# A nanobody against a HicA family toxin

The target is a HicA family toxin from a Bacillota toxin-antitoxin system.

Target sequence: MLEGTIFMKSYSSRELLEILKKDGWYEVHCTGDHHQYKHPVKKGRVTLTHPRKDVPEGTARNILKQAGIDVRD

Starting nanobody, numbered sequentially: QVQLVESGGGVVQTGDSLMLSCTVSGHTSNIVWMGWFRQTPRKQREFVAAINSILGTTIYGNSVKGRFTVSRDNAKNMVYLRMNSLKPEDTAVYFCAVIIVGESDDGERDNFKYWGQGTQVTVSS

Predicted starting complex, target first:
Amino acid sequence: MLEGTIFMKSYSSRELLEILKKDGWYEVHCTGDHHQYKHPVKKGRVTLTHPRKDVPEGTARNILKQAGIDVRD
Amino acid sequence: QVQLVESGGGVVQTGDSLMLSCTVSGHTSNIVWMGWFRQTPRKQREFVAAINSILGTTIYGNSVKGRFTVSRDNAKNMVYLRMNSLKPEDTAVYFCAVIIVGESDDGERDNFKYWGQGTQVTVSS
């Protein structure tokens, strides 16, 4: 319960995209609403479903973790 | 589709500064990152620095952070590497390279696909 009250932060896909771009991620592929990103020096890919007005917090956290971005609520 | 030409290399002394330039020409509209790499004999190519072509965000390799600065001039389609406090260990051929979006991409391949010919930097003791 106290962990659930670390208040859930809701992100739009647009907000997540801005965070990714600021960190250096750039789009390399898009299939439907699934956009794939790479980074010039970080390994791997990050996929973002866009547009979405409200991305579940768990999904948003996983995306940012995959991107190697530290996020605090 | 793009051509890259480095300049500004040469022989300098330990502690000196040097600025490298890279002129980028051709189809430059899809360039998203411009970077610098360096190569010595018998070692793999090392990432030095990169700058985002739109946002201006910079990334540096650990061995040069605090000493080197990457920058660009969009009006001239140029990217620069200012190297301060040079050490003999910085001796290498320096390459300019770019990432272009909109070309085929097989996932795990190196993102920097277009490279210049390289310019030699030699730092004497």

All structures and binding outcomes here are computed predictions, not laboratory measurements.

## The surface around target Y26 and P40

Does swapping binder residues to give I59H/N111M leave the predicted affinity intact?

Result: No, it drops sharply, and no reliable pose emerges. In the starting binder, I59 rests against target V41, while N111 hydrogen-bonds to target Y26, K38 and the H39 backbone. Histidine makes the first site more polar and methionine cannot reproduce those bonds, so either could be responsible. The starting sequence remains the working design.

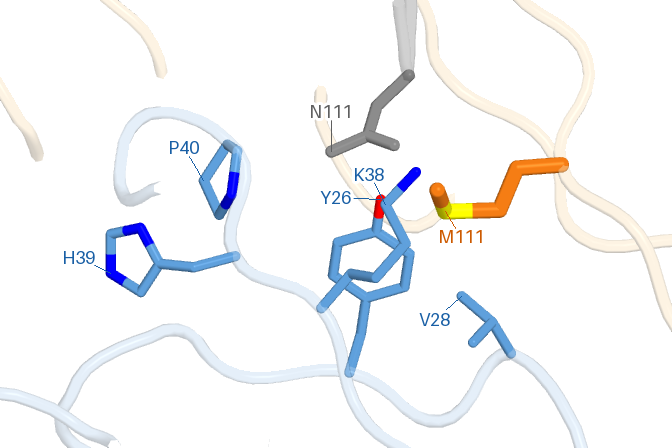
N111M laid onto the earlier pose near target Y26, V28, K38, H39 and P40, with the old side chain gray, the new one orange and target residues blue. The close-ups each come from a single predicted structure, whose polar contacts are dashed; only those that persist from model to model count as bonds in the text.

Suppose V32I/N111P were present. Would the model predict a poorer binder?

Result: No, a better one, and both swaps are kept. Binder I32 lies against target Y26 as valine did, with slightly more nonpolar surface. P111 gives up the asparagine's hydrogen bonds and only grazes target Y26, H39 and P40. Those bonds therefore look dispensable, and proline may help by stiffening CDR3.

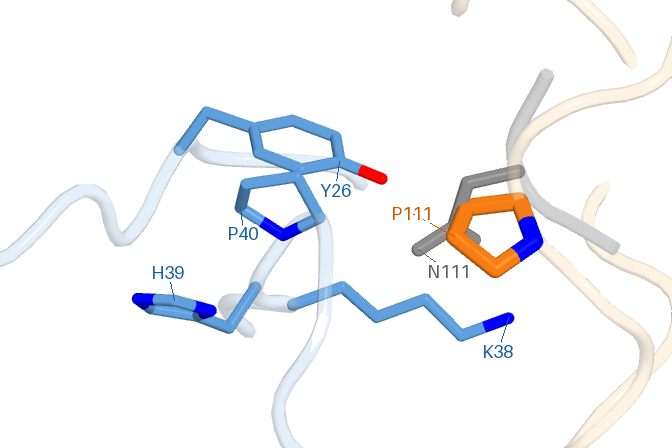
N111P beside target Y26, K38, H39 and P40.

True or false: I32T/D105Y would boost the predicted affinity.

Result: False; it falls steeply, with no dependable pose. Threonine puts a hydroxyl where binder I32 meets the ring of target Y26. Tyrosine removes the charge with which binder D105 forms salt bridges to target K38 and R45. Both are plausible costs.

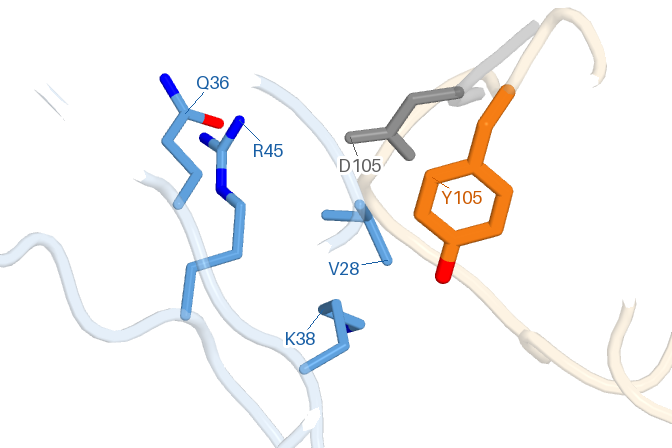
D105Y near target V28, Q36, K38 and R45.

Is the I32G/I59F candidate predicted to bind worse than the working design?

Result: Yes, far worse, and it cannot be placed with confidence. Glycine removes the binder side chain that covers target Y26. Binder I59, by now resting on target P40, becomes a rigid ring that may not fit there.

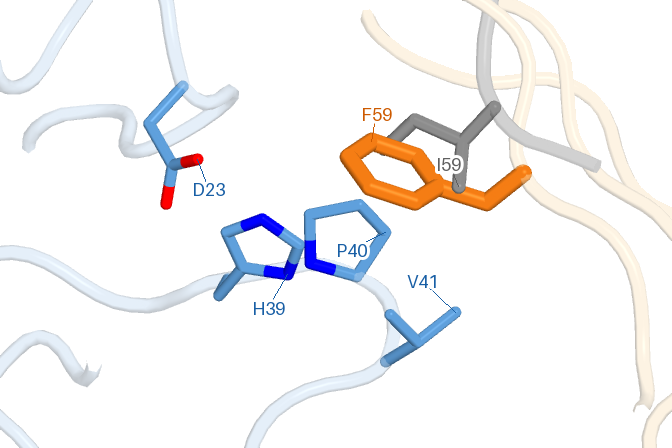
I59F near target D23, H39, P40 and V41.

Does T57N/I99L leave the computed affinity intact?

Result: No, it drops greatly, and the pose becomes uncertain. Binder T57 only brushes target K22, whereas I99 in CDR3 sits against both target Y26 and P40. Leucine is as large as isoleucine but branches differently, so exact shape may matter, although the asparagine could also be at fault.

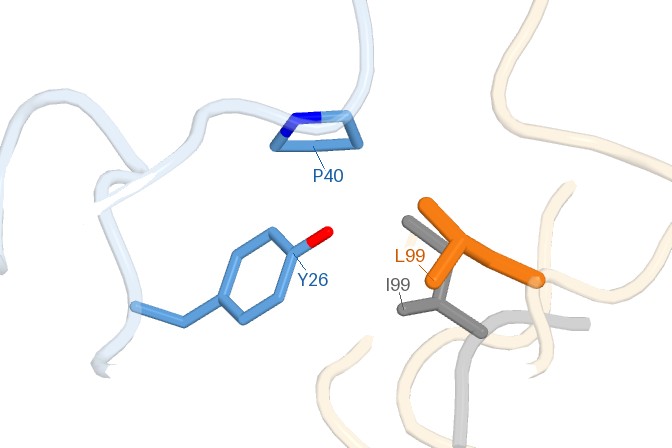
I99L beside target Y26 and P40.

## CDR2 and the neighboring loops

Suppose L55F/I59V were present. Would predicted binding be poorer?

Result: Yes, much poorer. Binder F55 presses against target K21, which leucine hardly reaches, while the shorter V59 contacts target H39 instead of P40. Losing cover on P40 may outweigh the added contact, or the ring at 55 may itself be unwelcome.

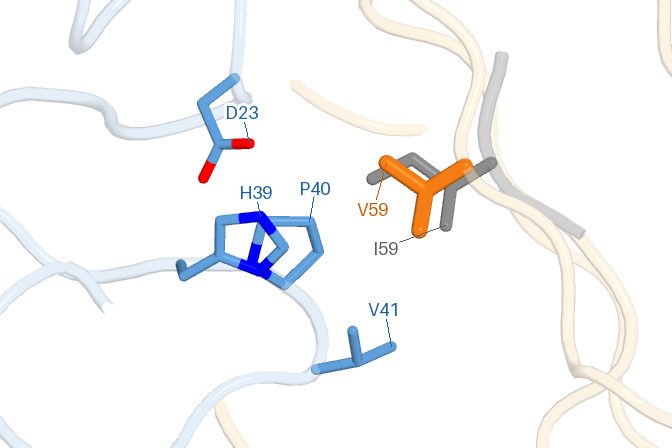
I59V near target D23, H39, P40 and V41.

True or false: T57V/E108D would raise the modelled affinity.

Result: True, it goes up, and both swaps enter the working design. Valine replaces the hydroxyl of binder T57 with a methyl and settles against target K22, whose long carbon chain can suit a nonpolar neighbor. Binder E108 has no stable contact, but the shorter D108 hydrogen-bonds to the backbone of target G44. Either change could supply the gain.

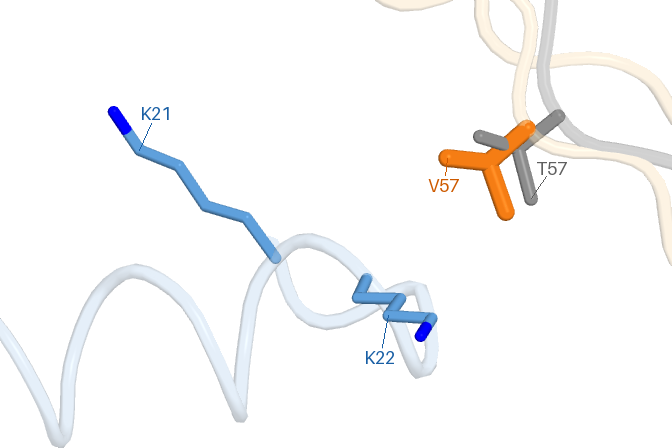
T57V beside target K21 and K22.

Is the W33Y/I59L candidate a worse binder in the prediction?

Result: No, it is about equivalent, and is not adopted. Like tryptophan, binder Y33 hydrogen-bonds to the target G24 backbone and lies against G24, Y26 and P40. Binder L59 preserves the contact with target P40. Elsewhere, the binder backbone gains a bond from D105 to target R45 and loses one from G107 to target K38. Similar chemistry appears to do similar work.

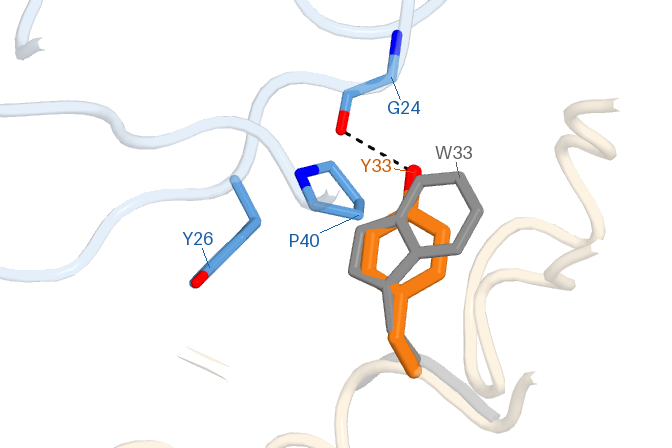
W33Y beside target G24, Y26 and P40.

Does L55D/F112W leave the expected affinity intact?

Result: It actually increases, and both swaps are carried forward. Binder W112 still covers target P40 and adds a hydrogen bond to its backbone, using an indole NH that phenylalanine lacks, though binder P111 loses its packing there. Binder D55 touches target K21 more lightly than leucine does in the working design, but its negative charge may suit the nearby lysines.

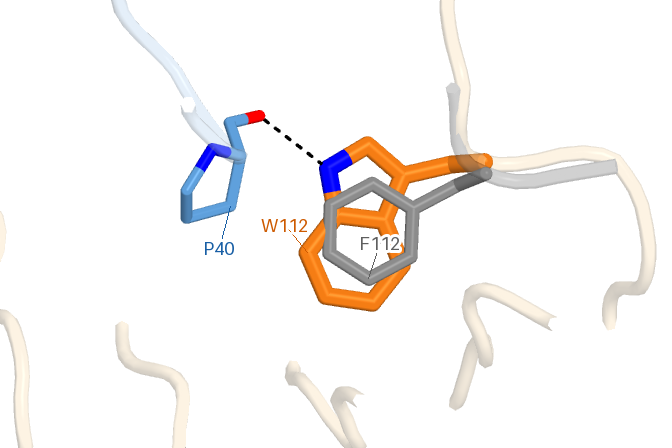
F112W beside target P40.

Suppose I32T/V57E were present. Would the computed binding be poorer?

Result: Yes, far poorer. Binder T32 still meets target Y26, but with a more polar surface. Binder E57 only skims target K21 and K22, giving up valine's close contact with K22. An opposite charge near these lysines does not seem enough to make up for lost nonpolar packing.

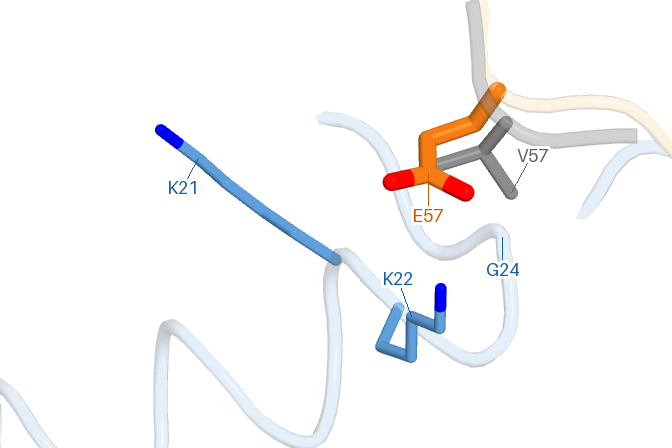
V57E near target K21, K22 and G24.

True or false: V57W/I99P would strengthen predicted binding.

Result: False; it weakens greatly, and no trustworthy pose is found. Tryptophan is much larger than the binder valine beside target K22. Proline replaces the I99 side chain that spans target Y26 and P40, and could also distort the base of CDR3.

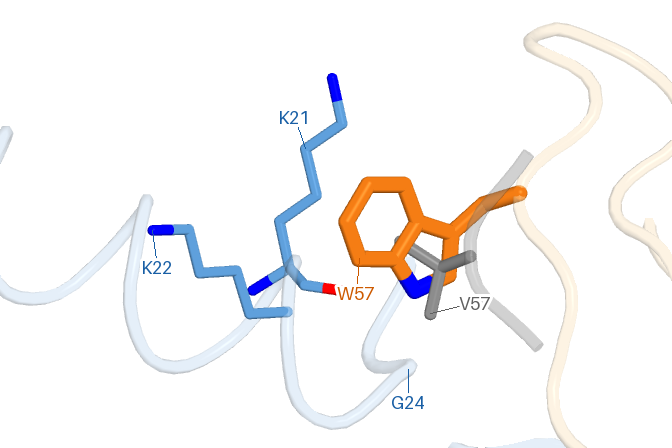
V57W near target K21, K22 and G24.

## The rim from target K21 to R45

Is the D55V/D106F candidate predicted to be worse than the working design?

Result: Yes, it is worse. Binder V55 loses the aspartate's light touch on target K21, while F106 grazes target R45 much as D106 does. Both swaps remove a negative charge near a positive target residue, which may explain the decline.

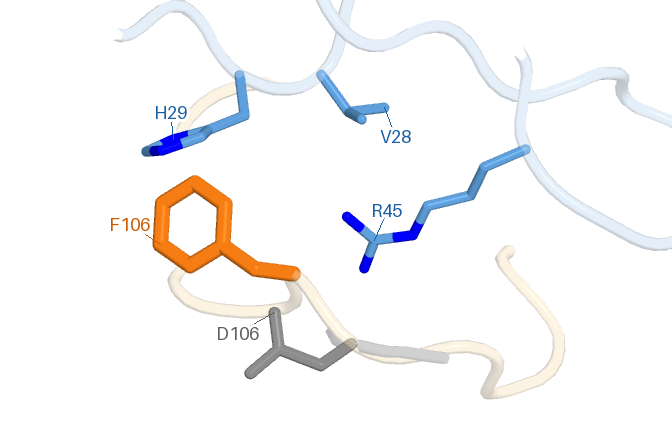
D106F near target V28, H29 and R45.

Does G107W/R109G leave the modelled affinity intact?

Result: Yes, it is about the same, and the working design stands. Binder W107 lies against target R45, where glycine makes only glancing contact with K38 and R45. Binder G109 keeps the hydrogen bond to target K38, which comes from the binder backbone and needs no arginine side chain.

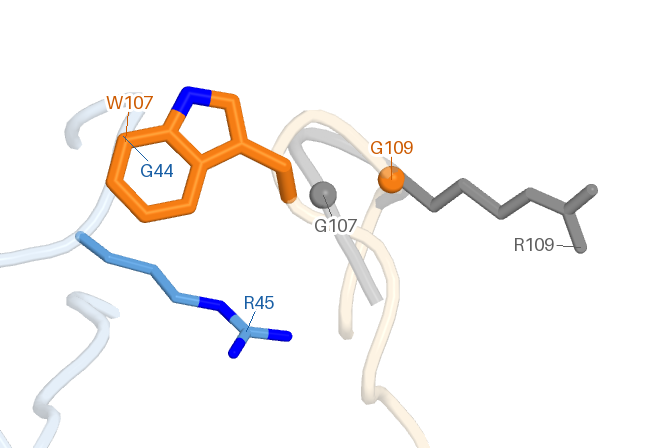
G107W/R109G near target G44 and R45.

Suppose W33I/I99Y were present. Would the binder be expected to bind more poorly?

Result: Yes, much more poorly, with no credible pose. Binder W33 and I99 both rest on target Y26 and P40, and W33 also covers G24. Moving the aromatic bulk from 33 to 99 probably leaves a gap at one site and crowds the other.

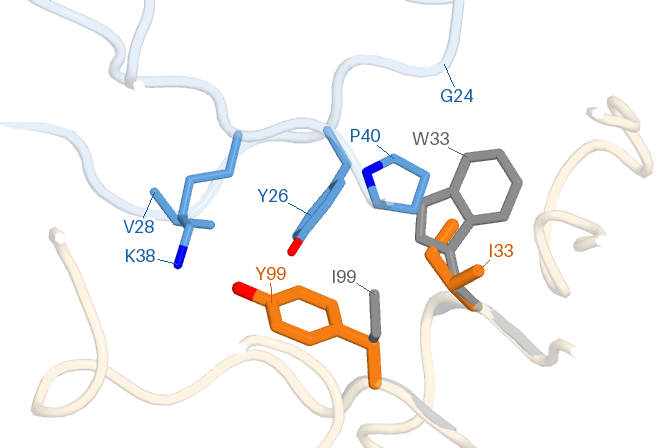
W33I/I99Y laid onto the earlier pose near target G24, Y26, V28, K38 and P40.

True or false: V57R/R109Q would boost the computed affinity.

Result: False; it goes far down. Binder R57 leaves target K22 to lie along K21 and hydrogen-bond to the K21 and W25 backbones. Binder Q109 loses the backbone bond to target K38 and hardly touches it. The new bonds may not repay these losses, especially with a positive charge brought close to lysines.

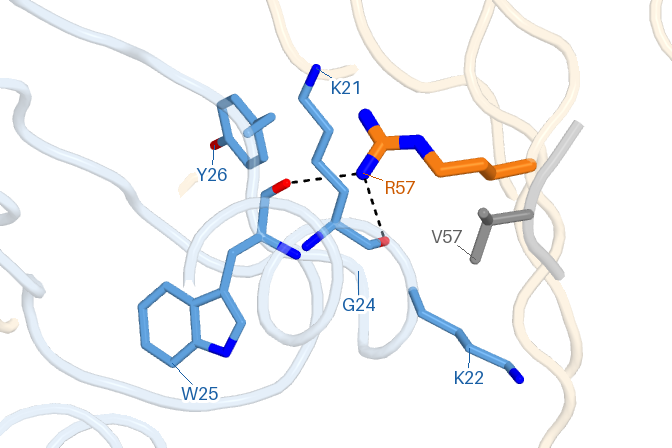
V57R near target K21, K22, G24, W25 and Y26.

Is the V57F/R109F candidate worse in predicted binding?

Result: Yes, far worse. Binder F57 spreads across target K22, D23 and G24, and F109 retains the backbone bond to target K38. The contacts do not explain the drop, though a large ring at 57 may strain the fit.

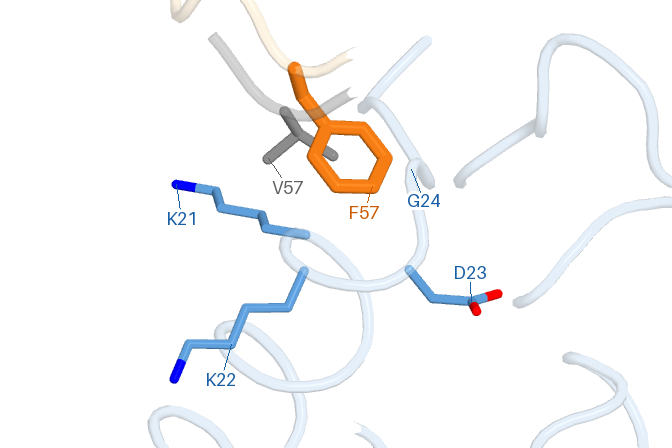
V57F beside target K21, K22, D23 and G24.

Does D55G/D106E leave the predicted affinity intact?

Result: No, it drops. Binder G55 loses touch with target K21, and E106, despite keeping its charge, has no stable contact where aspartate brushes target R45. Even these faint contacts may be useful.

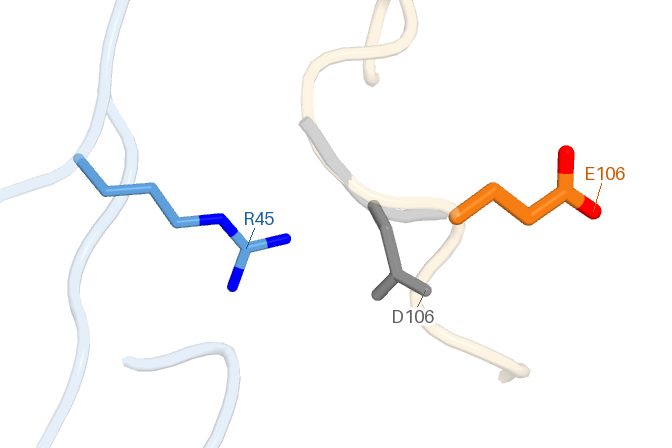
D106E near target R45.

Suppose D55G/G107N were present. Would the model give a poorer binder?

Result: Yes, a poorer one. Binder G55 again loses target K21, and N107 grazes target R45 but no longer K38. Every candidate that removes D55 does worse, which suggests the aspartate helps, although each carries a second swap.

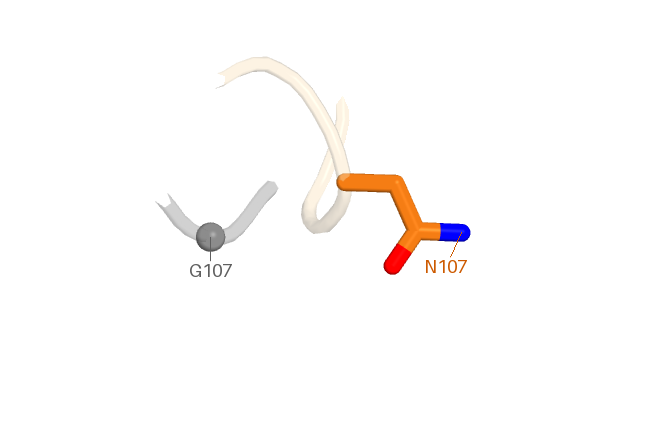
G107N with the old binder laid onto the new pose, and no target residue close enough to be drawn.

True or false: V57L/R109G would increase the expected affinity.

Result: False; it stays roughly level, so neither swap is kept. Binder L57 rests against target K22 as valine does, and G109 again preserves the backbone bond to target K38. A modest aliphatic side chain seems to suit position 57.

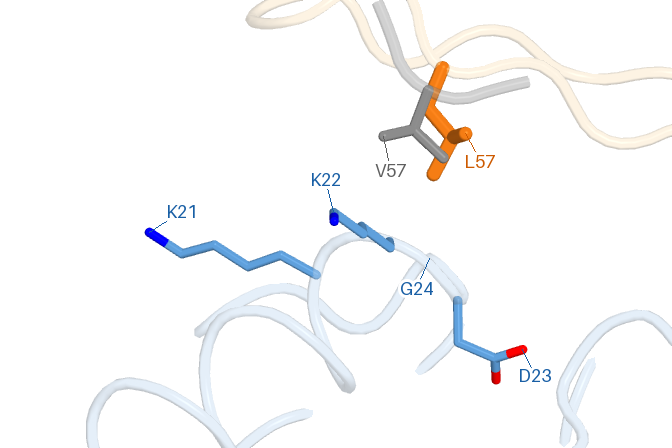
V57L near target K21, K22, D23 and G24.

## The whole interface

The best design carries V32I/L55D/T57V/E108D/N111P/F112W. It is predicted to bind far better than the starting nanobody, with a confidently modelled interface.

Final sequence: QVQLVESGGGVVQTGDSLMLSCTVSGHTSNIIWMGWFRQTPRKQREFVAAINSIDGVTIYGNSVKGRFTVSRDNAKNMVYLRMNSLKPEDTAVYFCAVIIVGESDDGDRDPWKYWGQGTQVTVSS

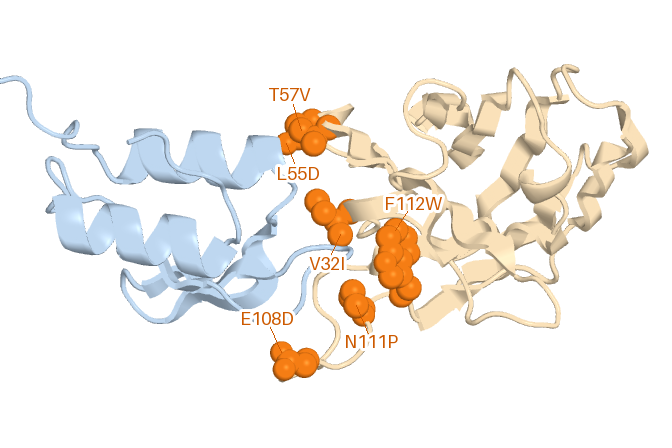
The final complex, with the target pale blue, the binder pale orange and the side chains that differ from the start shown as orange spheres.

The predictions favor close, largely nonpolar cover of target Y26 and P40. Binder I32 and V101 meet Y26, I59 and W112 meet P40, and W33 and I99 span both, while framework F47 rests on target V41. Swaps always come in pairs, so preferences at single positions are inferences. The favored choices are isoleucine at binder positions 32 and 99, tryptophan or tyrosine at 33, isoleucine or leucine at 59, and tryptophan at 112, where it also bonds to the P40 backbone.

Beside target K21 and K22, the predictions favor aspartate at binder position 55 and valine or leucine at 57. In CDR3, they favor keeping P111, the aspartates at 105 and 106, and the backbone bonds from 105 to target R45 and from 109 to target K38. D108 belongs to an improving pair, but its bond to target G44 is not among the final steady contacts. Position 107 tolerates tryptophan and 109 tolerates glycine.

The predictions argue against threonine or glycine at binder position 32, replacing I99 or D55, rings or valine at 59, and aromatic or charged side chains at 57. Extra contacts alone do not reliably improve predicted binding to this target.